Target, a bacterial DUF2442 domain-containing protein: MQWDVVEVKLCGEYALQVRFRDGVEGRVSFLPSFFRGVFASLKDQAQFNQVRLIEGVVTWPGELDLAPDAMHDEIKRNGHWLLA

Starting binder, a nanobody (VHH): EVQLVESGGGLVQPGGSLRLSCAASGFIFKIYDMSWVRQAPGKGLEWVATIGSFSTYTYYVDSVKGRFTISRDNAKKSLYLQMNSLRAEDTAVYYCARVNTYYDGGQTTLEIDHRGQGTLVTVSS

Computed backbone of the complex, before any changes:
């Protein structure tokens, strides 16, 4: 419940538009430099484009996800979240 | 505020070339997909080309493939369109556009979020 994402859409190269249950919404964008370690596979656009929601969490195959509380905080504060 | 300013239009003979430029300001240019769209006299807007924010993909309308090349320089916050082998039907006002690019079921659709004032390209004998 706390920071449930209710909608995620691809909106560009390494970019997502997200909306939370409480109405907060914004853009999540990734610089290619972010794709290291456990996220390295997402540099492949075909893998990145498989993003989905699982129980209110933005998730990719391989159990890769983004922390909803960090996402909500950044979008509420800055209108967007840029991961690098 | 988002600003997109096109330049480089002009009068050119069929078979000629032009290079359009677009200077962007007021937003983080490098994280947005960008497009060129055009409007011929008395017609609606036509999508011409799109480039991803990090240039890993480009898309073109069939009528310009092999003749036009879209490119970008994220450091200079600039978008370009190299137009070669120009034809009379390329005559239009060309607009630089910031877009959202959606993928759904193998289809790509574009949503224009902002566009500039345009630059006129006239291809005439």
């Amino acid at each position: 419940m706390q920071w449930d994402v209710v909608e995620v859409k691809l909106c560009g190269e390494y970019a997502l538009q997200v909306r939370f249950r409480d109405g907060v919404e914004g853009r999540v964008s990734f610089l290619p430099s972010f794709f290291r370690g456990v996220f390295a596979s997402l540099k492949d656009q075909a893998q990145f484009n498989q993003v989905r929601l699982i129980e209110g969490v933005v998730t990719w195959p391989g159990e890769l996800d983004l922390a909803p509380d960090a996402m909500h905080d950044e979008i509420k504060r800055n209108g967007h979240w840029l991961l690098a | 505020e988002v600003q997109l300013v096109e330049s480089g239009g002009g009068l050119v003979q069929p078979g000629g070339s032009l290079r359009l430029s677009c200077a962007a300001s007021g937003f983080i240019f490098k994280i947005y997909d960008m497009s060129w769209v055009r409007q011929a006299p008395g017609k609606g807007l036509e999508w011409v080309a799109t480039i991803g924010s990090f240039s890993t993909y480009t898309y073109y309308v069939d009528s310009v493939k092999g003749r036009f090349t879209i490119s970008r320089d994220n450091a200079k916050k600039s978008l370009y369109l190299q137009m070669n082998s120009l034809r009379a039907e390329d005559t239009a006002v060309y607009y630089c556009a910031r877009v959202n690019t959606y993928y759904d079921g193998g289809q790509t659709t574009l949503e224009i979020d902002h566009r500039g004032q345009g630059t006129l390209v006239t291809v005439s004998s």

The site centres on a target loop containing E13 and the strands beside it. The binder's CDR2, from S53 to Y57, surrounds target E13 with hydrogen bonds, and its F54 also lies against target Y14, L31 and P32. CDR1 meets target R27, S29 and L31, with its D33 reaching target G12 and E13. CDR3 follows the target strand from K9 to G12.

Numbering is sequential along each chain and follows no antibody scheme. All structures and effects here are computed predictions, not measurements.

## Candidate 1: T101→R, Y103→L

Engineered into the starting binder, T101→R and Y103→L tighten predicted binding. Leucine takes over the tyrosine's contact with target L10. R101 keeps a backbone hydrogen bond to target C11 but loses the one to G12, and binder F54 and Y57 lose some contact with target E13. These losses do not explain the gain. Both swaps carry forward as the running best.

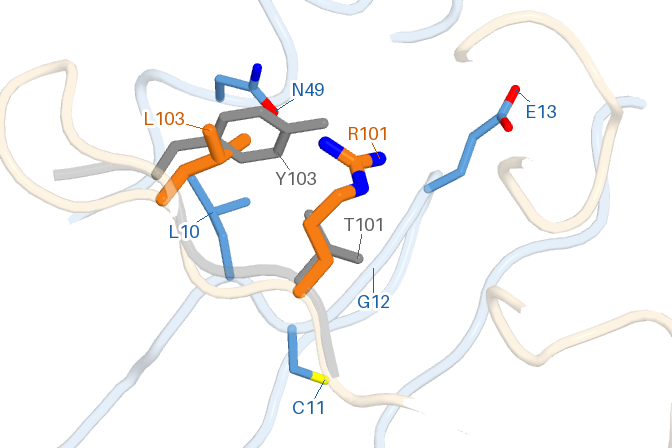
T101→R and Y103→L near target L10, C11 and G12, with old side chains gray, new ones orange and target residues blue. Each close-up shows one of several predicted models, with close polar atoms joined by dashes; the text counts only contacts that most of the models share.

## Candidate 2: K30→V, N100→Y

Per the model, K30→V with N100→Y probably impairs recognition of the target. The long lysine rests against target L31, which the shorter valine only grazes. Y100 gains packing against target R27, and binder F54 returns to target E13. Lost reach at position 30 may outweigh these additions, though neither swap is tested alone.

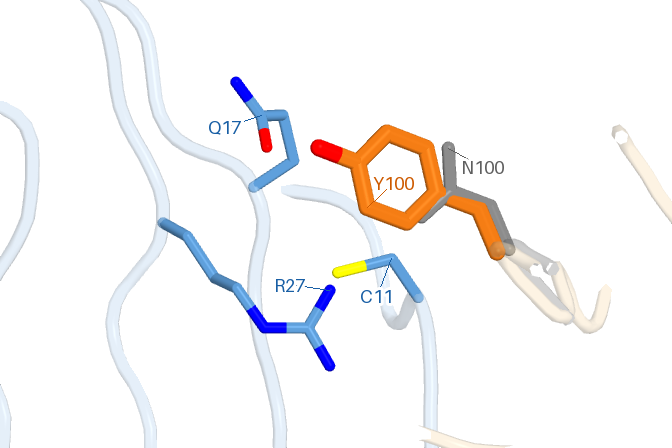
N100→Y beside target C11, Q17 and R27.

## Candidate 3: S53→Y

After S53→Y, the binder is expected to show a large loss in affinity relative to the running best. Serine hydrogen-bonds to target E13 through both backbone and side chain, whereas the tyrosine variant cannot be placed reliably. The ring probably needs more room than this close approach allows.

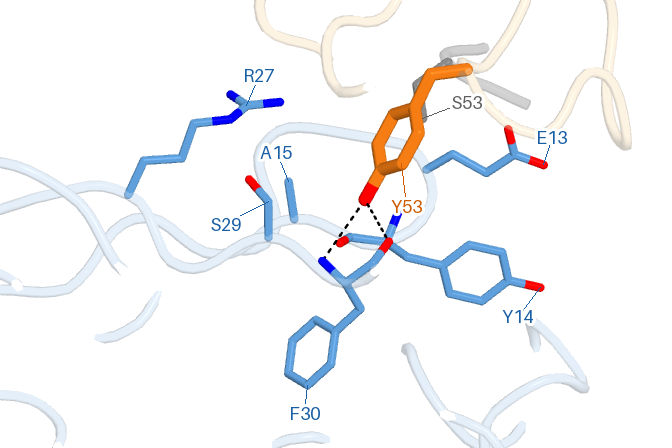
S53→Y among target E13, Y14, A15 and R27.

## Candidate 4: K30→R, N100→I

The K30→R and N100→I swaps badly hurt predicted binding. Beforehand, K30 lies against target L31 and N100 skims target C11 and R27. Afterwards there is no dependable complex to inspect. Arginine preserves the charge, which casts some suspicion on the branched, nonpolar isoleucine, but either could be responsible.

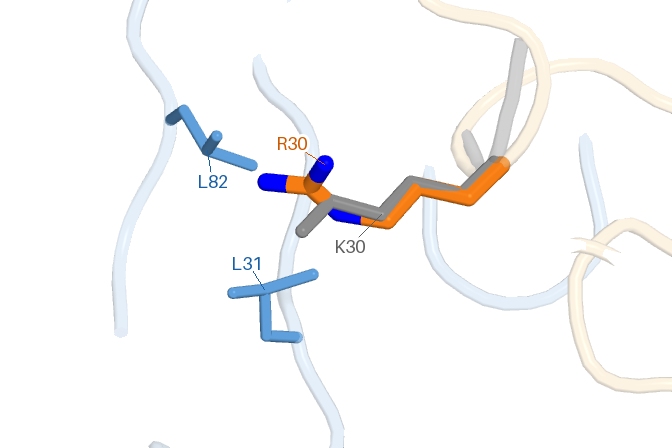
K30→R near target L31 and L82.

## Candidate 5: D33→A

Variant D33→A, modelled against the target, shows a large loss in affinity. Aspartate sits close to the like charge of target E13, yet it also hydrogen-bonds to that residue's backbone and fits against target G12. Alanine cannot make that side-chain bond, and its binding mode is uncertain. The aspartate's contacts appear to outweigh any repulsion.

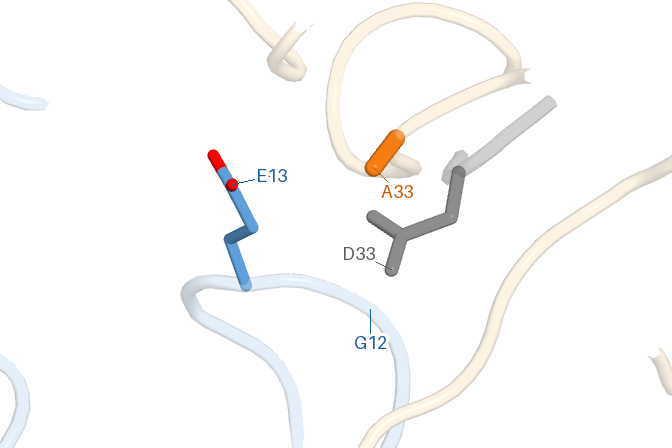
D33→A beside target G12 and E13.

## Candidate 6: S53→A

Introduced into the running best, S53→A tightens modelled binding. The serine hydroxyl's bond to the backbone of target E13 disappears, but the binder's own backbone bond survives, and binder F54 again packs against that glutamate. A smaller side chain may let the loop settle better, consistent with tyrosine's poor showing. A53 carries forward.

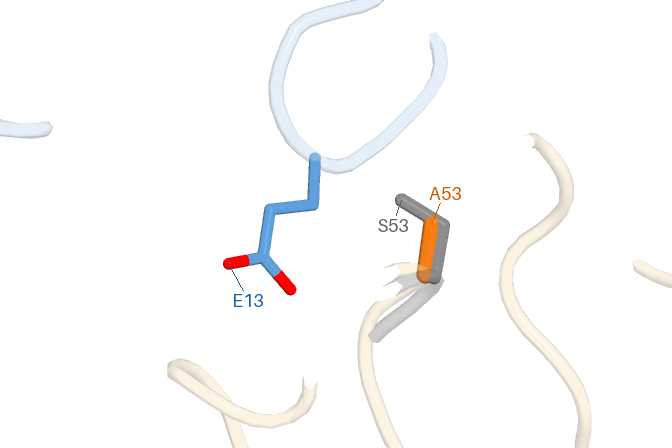
S53→A next to target E13.

## Candidate 7: K30→F, L103→V

The model suggests that K30→F with L103→V impairs recognition. Phenylalanine keeps the contact with target L31 and adds L82, while valine only brushes target L10, where leucine sits firmly. Shortening position 103 may cost more than the ring adds, although removing the lysine could also matter.

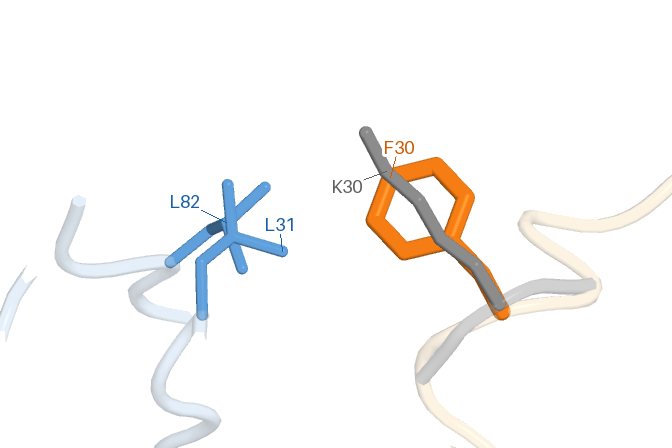
K30→F with target L31 and L82.

## Candidate 8: G52→R, T56→S

After G52→R and T56→S, predicted affinity falls far below the running best. G52 lies at the edge of contact with target E13, while T56 bonds to it and packs against it. The variant finds no convincing placement. Arginine might complement the glutamate's charge, but a glycine position may have no space for it.

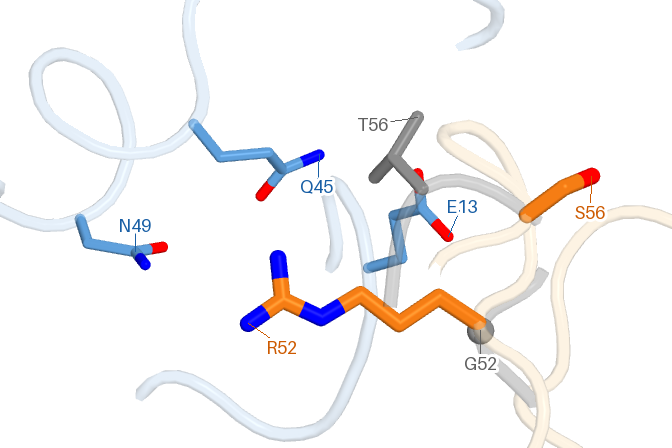
G52→R and T56→S, laid onto the earlier design's pose, near target E13, Q45 and N49.

## Candidate 9: T56→S, T58→I

The T56→S and T58→I swaps help predicted binding. Serine retains both the backbone and side-chain hydrogen bonds to target E13, giving up only threonine's packing. Position 58 has no consistent target contact before or after, so the contacts leave the gain unexplained. Both swaps join the running best, and serine's acceptability here points to R52 as the previous candidate's problem.

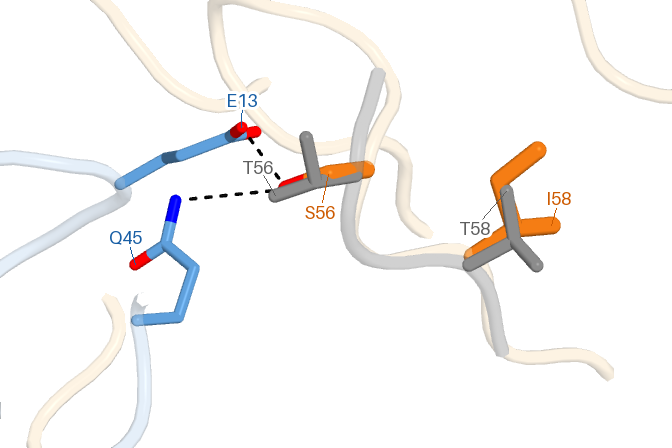
T56→S and T58→I with target E13 and Q45.

## Candidate 10: N100→Y, R101→Y

The variant with N100→Y and R101→Y shows a large computed loss in affinity. In the running best, R101 pairs backbone to backbone with both target C11 and G12. Y101 loses those bonds, and binder Y102 leaves target C11. New contacts from Y100 to target C11 and from binder Y57 to target E13 do not compensate. Adjacent bulky rings may pull CDR3 off the strand.

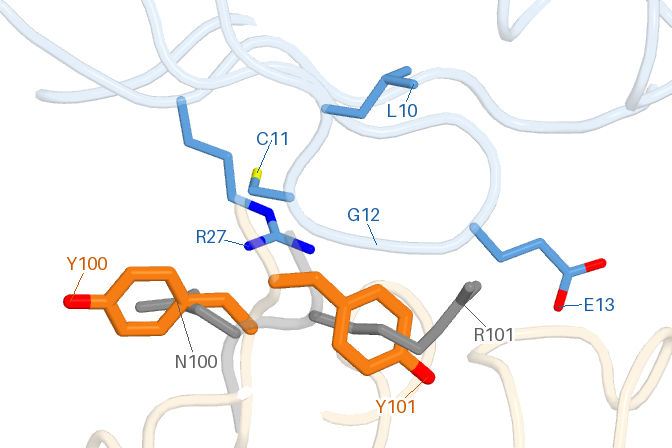
N100→Y and R101→Y near target L10, C11, G12 and R27.

## Candidate 11: D33→G, L103→Y

Built into the running best, D33→G and L103→Y greatly loosen predicted binding, leaving no trustworthy complex. Position 103 reverts to tyrosine, which contacts target L10 in the starting binder just as leucine does now. The likelier cause is glycine, which, like alanine, removes the aspartate's bond to the backbone of target E13.

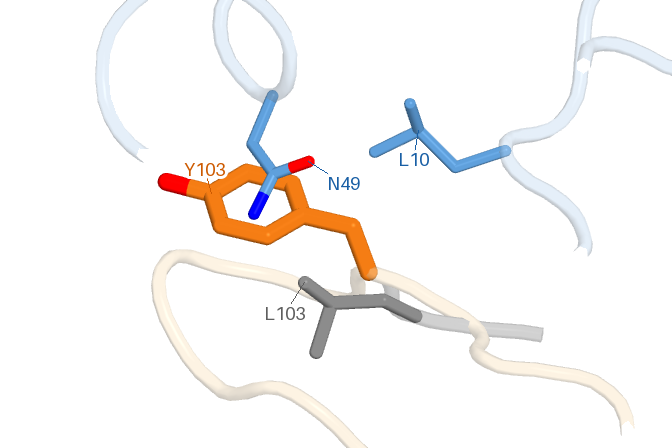
L103→Y beside target L10 and N49.

## Candidate 12: S55→L, Y102→F

Per the model, S55→L with Y102→F probably impairs recognition severely. L55 keeps the backbone bond to target E13, and F102 still lies against target K9 and C11, so the contacts offer no explanation. Each swap removes a hydroxyl and one adds bulk, but their effects cannot be separated.

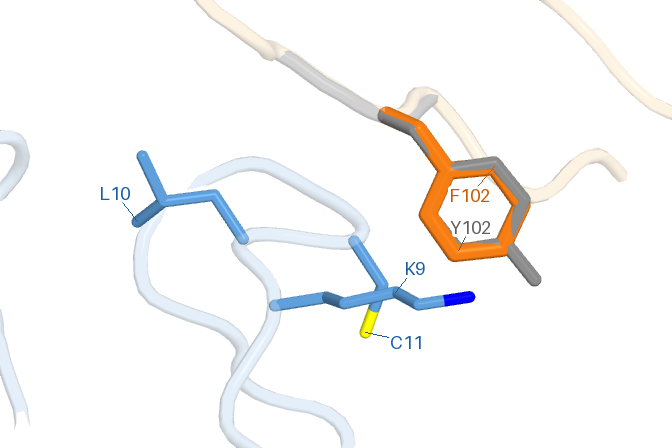
Y102→F alongside target K9, L10 and C11.

## Candidate 13: D33→S, Y102→M

With D33→S and Y102→M, the binder is expected to lose much of its affinity, and its position on the target is unresolved. Serine may be too short to reproduce aspartate's bond to target E13, while methionine replaces the flat ring against target K9 and C11 with a flexible chain. Either could contribute.

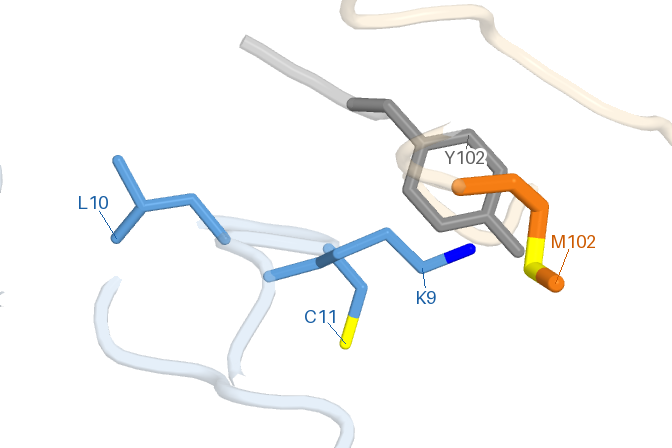
Y102→M, laid onto the earlier design's pose, beside target K9, L10 and C11.

## Candidate 14: A53→V, Y57→L

The A53→V and Y57→L swaps sharply hurt modelled binding, and no reliable arrangement emerges. In the running best, Y57 makes only glancing contact with target E13, whereas the A53 backbone bonds to it. Crowding by branched valine would fit the earlier results at position 53, though leucine may share the blame.

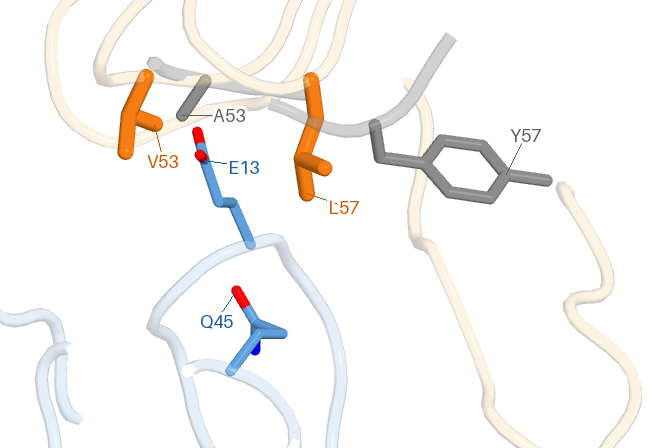
A53→V and Y57→L near target E13 and Q45.

## Candidate 15: L103→P

Variant L103→P, assessed against the target, gives a predicted loss in affinity. Both residues pack against target L10, so a missing contact is not the explanation. Proline restricts the backbone and lacks an amide hydrogen, which may suit this stretch of CDR3 less well.

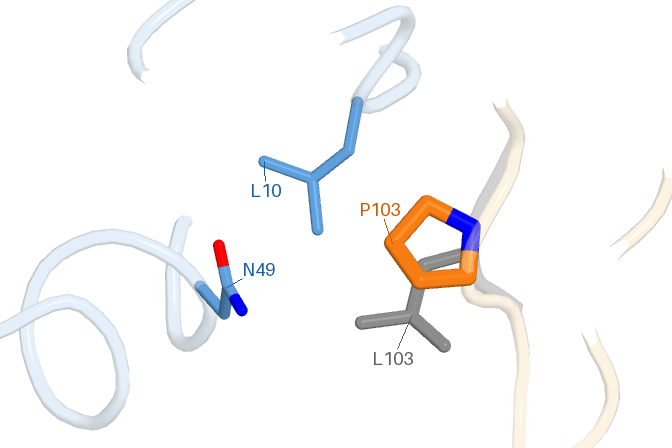
L103→P beside target L10 and N49.

## Candidate 16: S55→G, S56→V

Placed in the running best, S55→G and S56→V loosen computed binding. Both positions keep their backbone bonds to target E13, but valine trades serine's side-chain bond for packing. Binder Y57 gains a backbone bond to that glutamate, while F54 stops packing against it. The carboxylate probably prefers a hydroxyl partner, and glycine may also make the loop floppier.

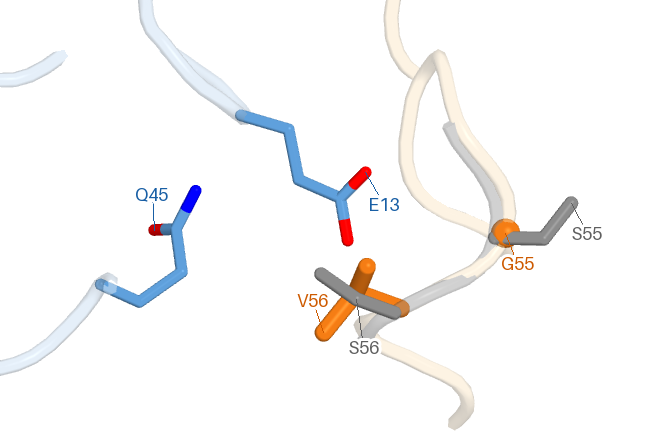
S55→G and S56→V near target E13 and Q45.

## Candidate 17: F54→H, Y57→E

According to the model, F54→H with Y57→E probably weakens recognition greatly. Histidine keeps phenylalanine's contacts and adds a bond to the backbone of target F30. Binder I28 reaches target H80, but binder S55 loses its bond to target E13, against which E57 now presses. Neighbouring negative charges, or a polar ring in a largely hydrophobic patch, could outweigh the added contacts.

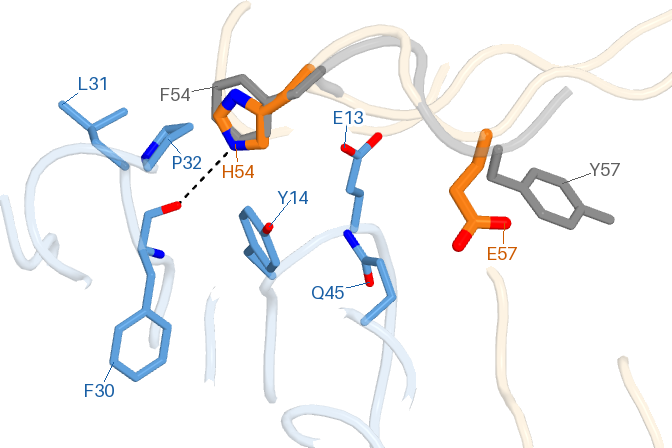
F54→H and Y57→E among target E13, Y14, F30, L31 and P32.

## Candidate 18: S56→K, Y102→F

After S56→K and Y102→F, expected affinity drops below the running best. Lysine bonds to target Y14 but gives up serine's side-chain bond to target E13. That glutamate gains a backbone bond from binder Y57 while losing those from A53 and S55, along with F54's packing. F102 retains its contacts with target K9 and C11, so disturbance of CDR2 is a plausible cause, though the missing tyrosine hydroxyl may count too.

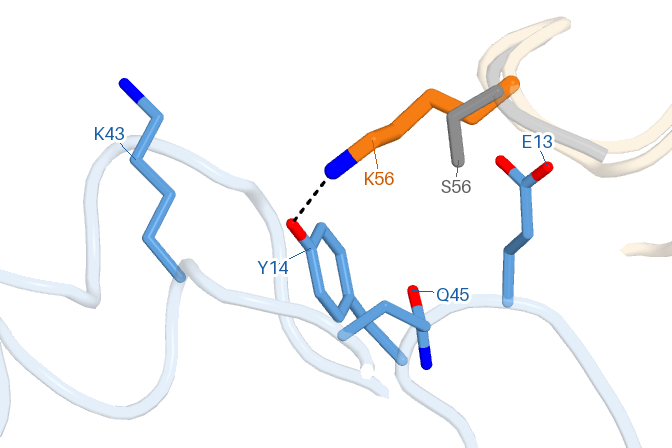
S56→K near target E13, Y14, K43 and Q45.

## Candidate 19: G52→K, A53→H

The G52→K and A53→H swaps severely hurt predicted binding. Two very small residues beside target E13, one bonded to it through the backbone, become large ones, and the binder has no well-defined placement. Crowding would agree with every other enlargement tried at these positions.

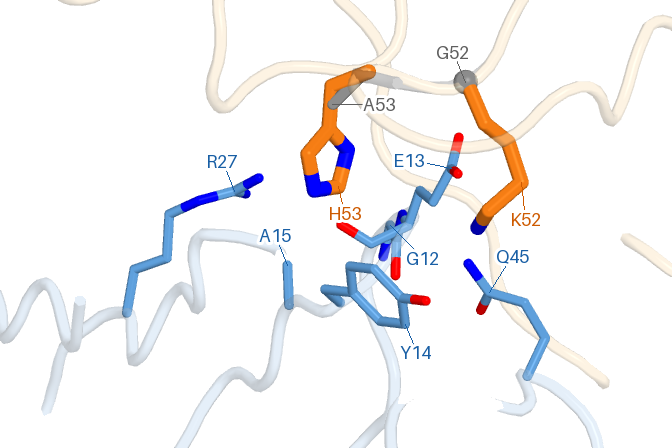
G52→K and A53→H, laid onto the earlier design's pose, near target G12, E13, Y14 and R27.

## The resulting design

The overall best is candidate 9: EVQLVESGGGLVQPGGSLRLSCAASGFIFKIYDMSWVRQAPGKGLEWVATIGAFSSYIYYVDSVKGRFTISRDNAKKSLYLQMNSLRAEDTAVYYCARVNRYLDGGQTTLEIDHRGQGTLVTVSS

It carries S53→A, T56→S, T58→I, T101→R and Y103→L. It is predicted to bind far better than the starting nanobody, with moderate confidence in the modelled interface.

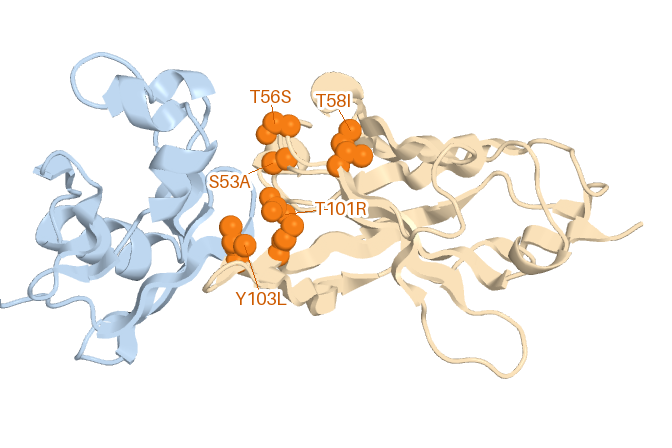
The whole final complex, with the target pale blue, the binder pale orange and the side chains that differ from the start as orange spheres.

## What this target wants

The predictions favor a compact CDR2 that holds target E13 mainly through backbone hydrogen bonds. That means glycine at binder position 52, alanine at 53 and serines at 55 and 56, with the hydroxyl of 56 bonding to the glutamate. Binder F54 supplies a hydrophobic ring for target Y14, L31 and P32. In CDR1, D33 is favored despite the nearby like charge, K30 reaches target L31, and I31 and Y32, neither of them varied, cover target R27 and S29 between them.

In CDR3, the predictions favor retaining N100, pairing the R101 backbone with target C11 and G12, laying Y102 against target K9 and C11, and setting L103 against target L10. Many of these preferences, including I58, rest on paired swaps. Only binder positions 33, 53 and 103 are tested alone.

The predictions argue against bulk at binder positions 52 and 53, removal of D33, proline at 103 and added rings at 100 and 101. Extra contacts are a poor trade when they come at the expense of hydrogen bonds to target E13 or the adjoining strand.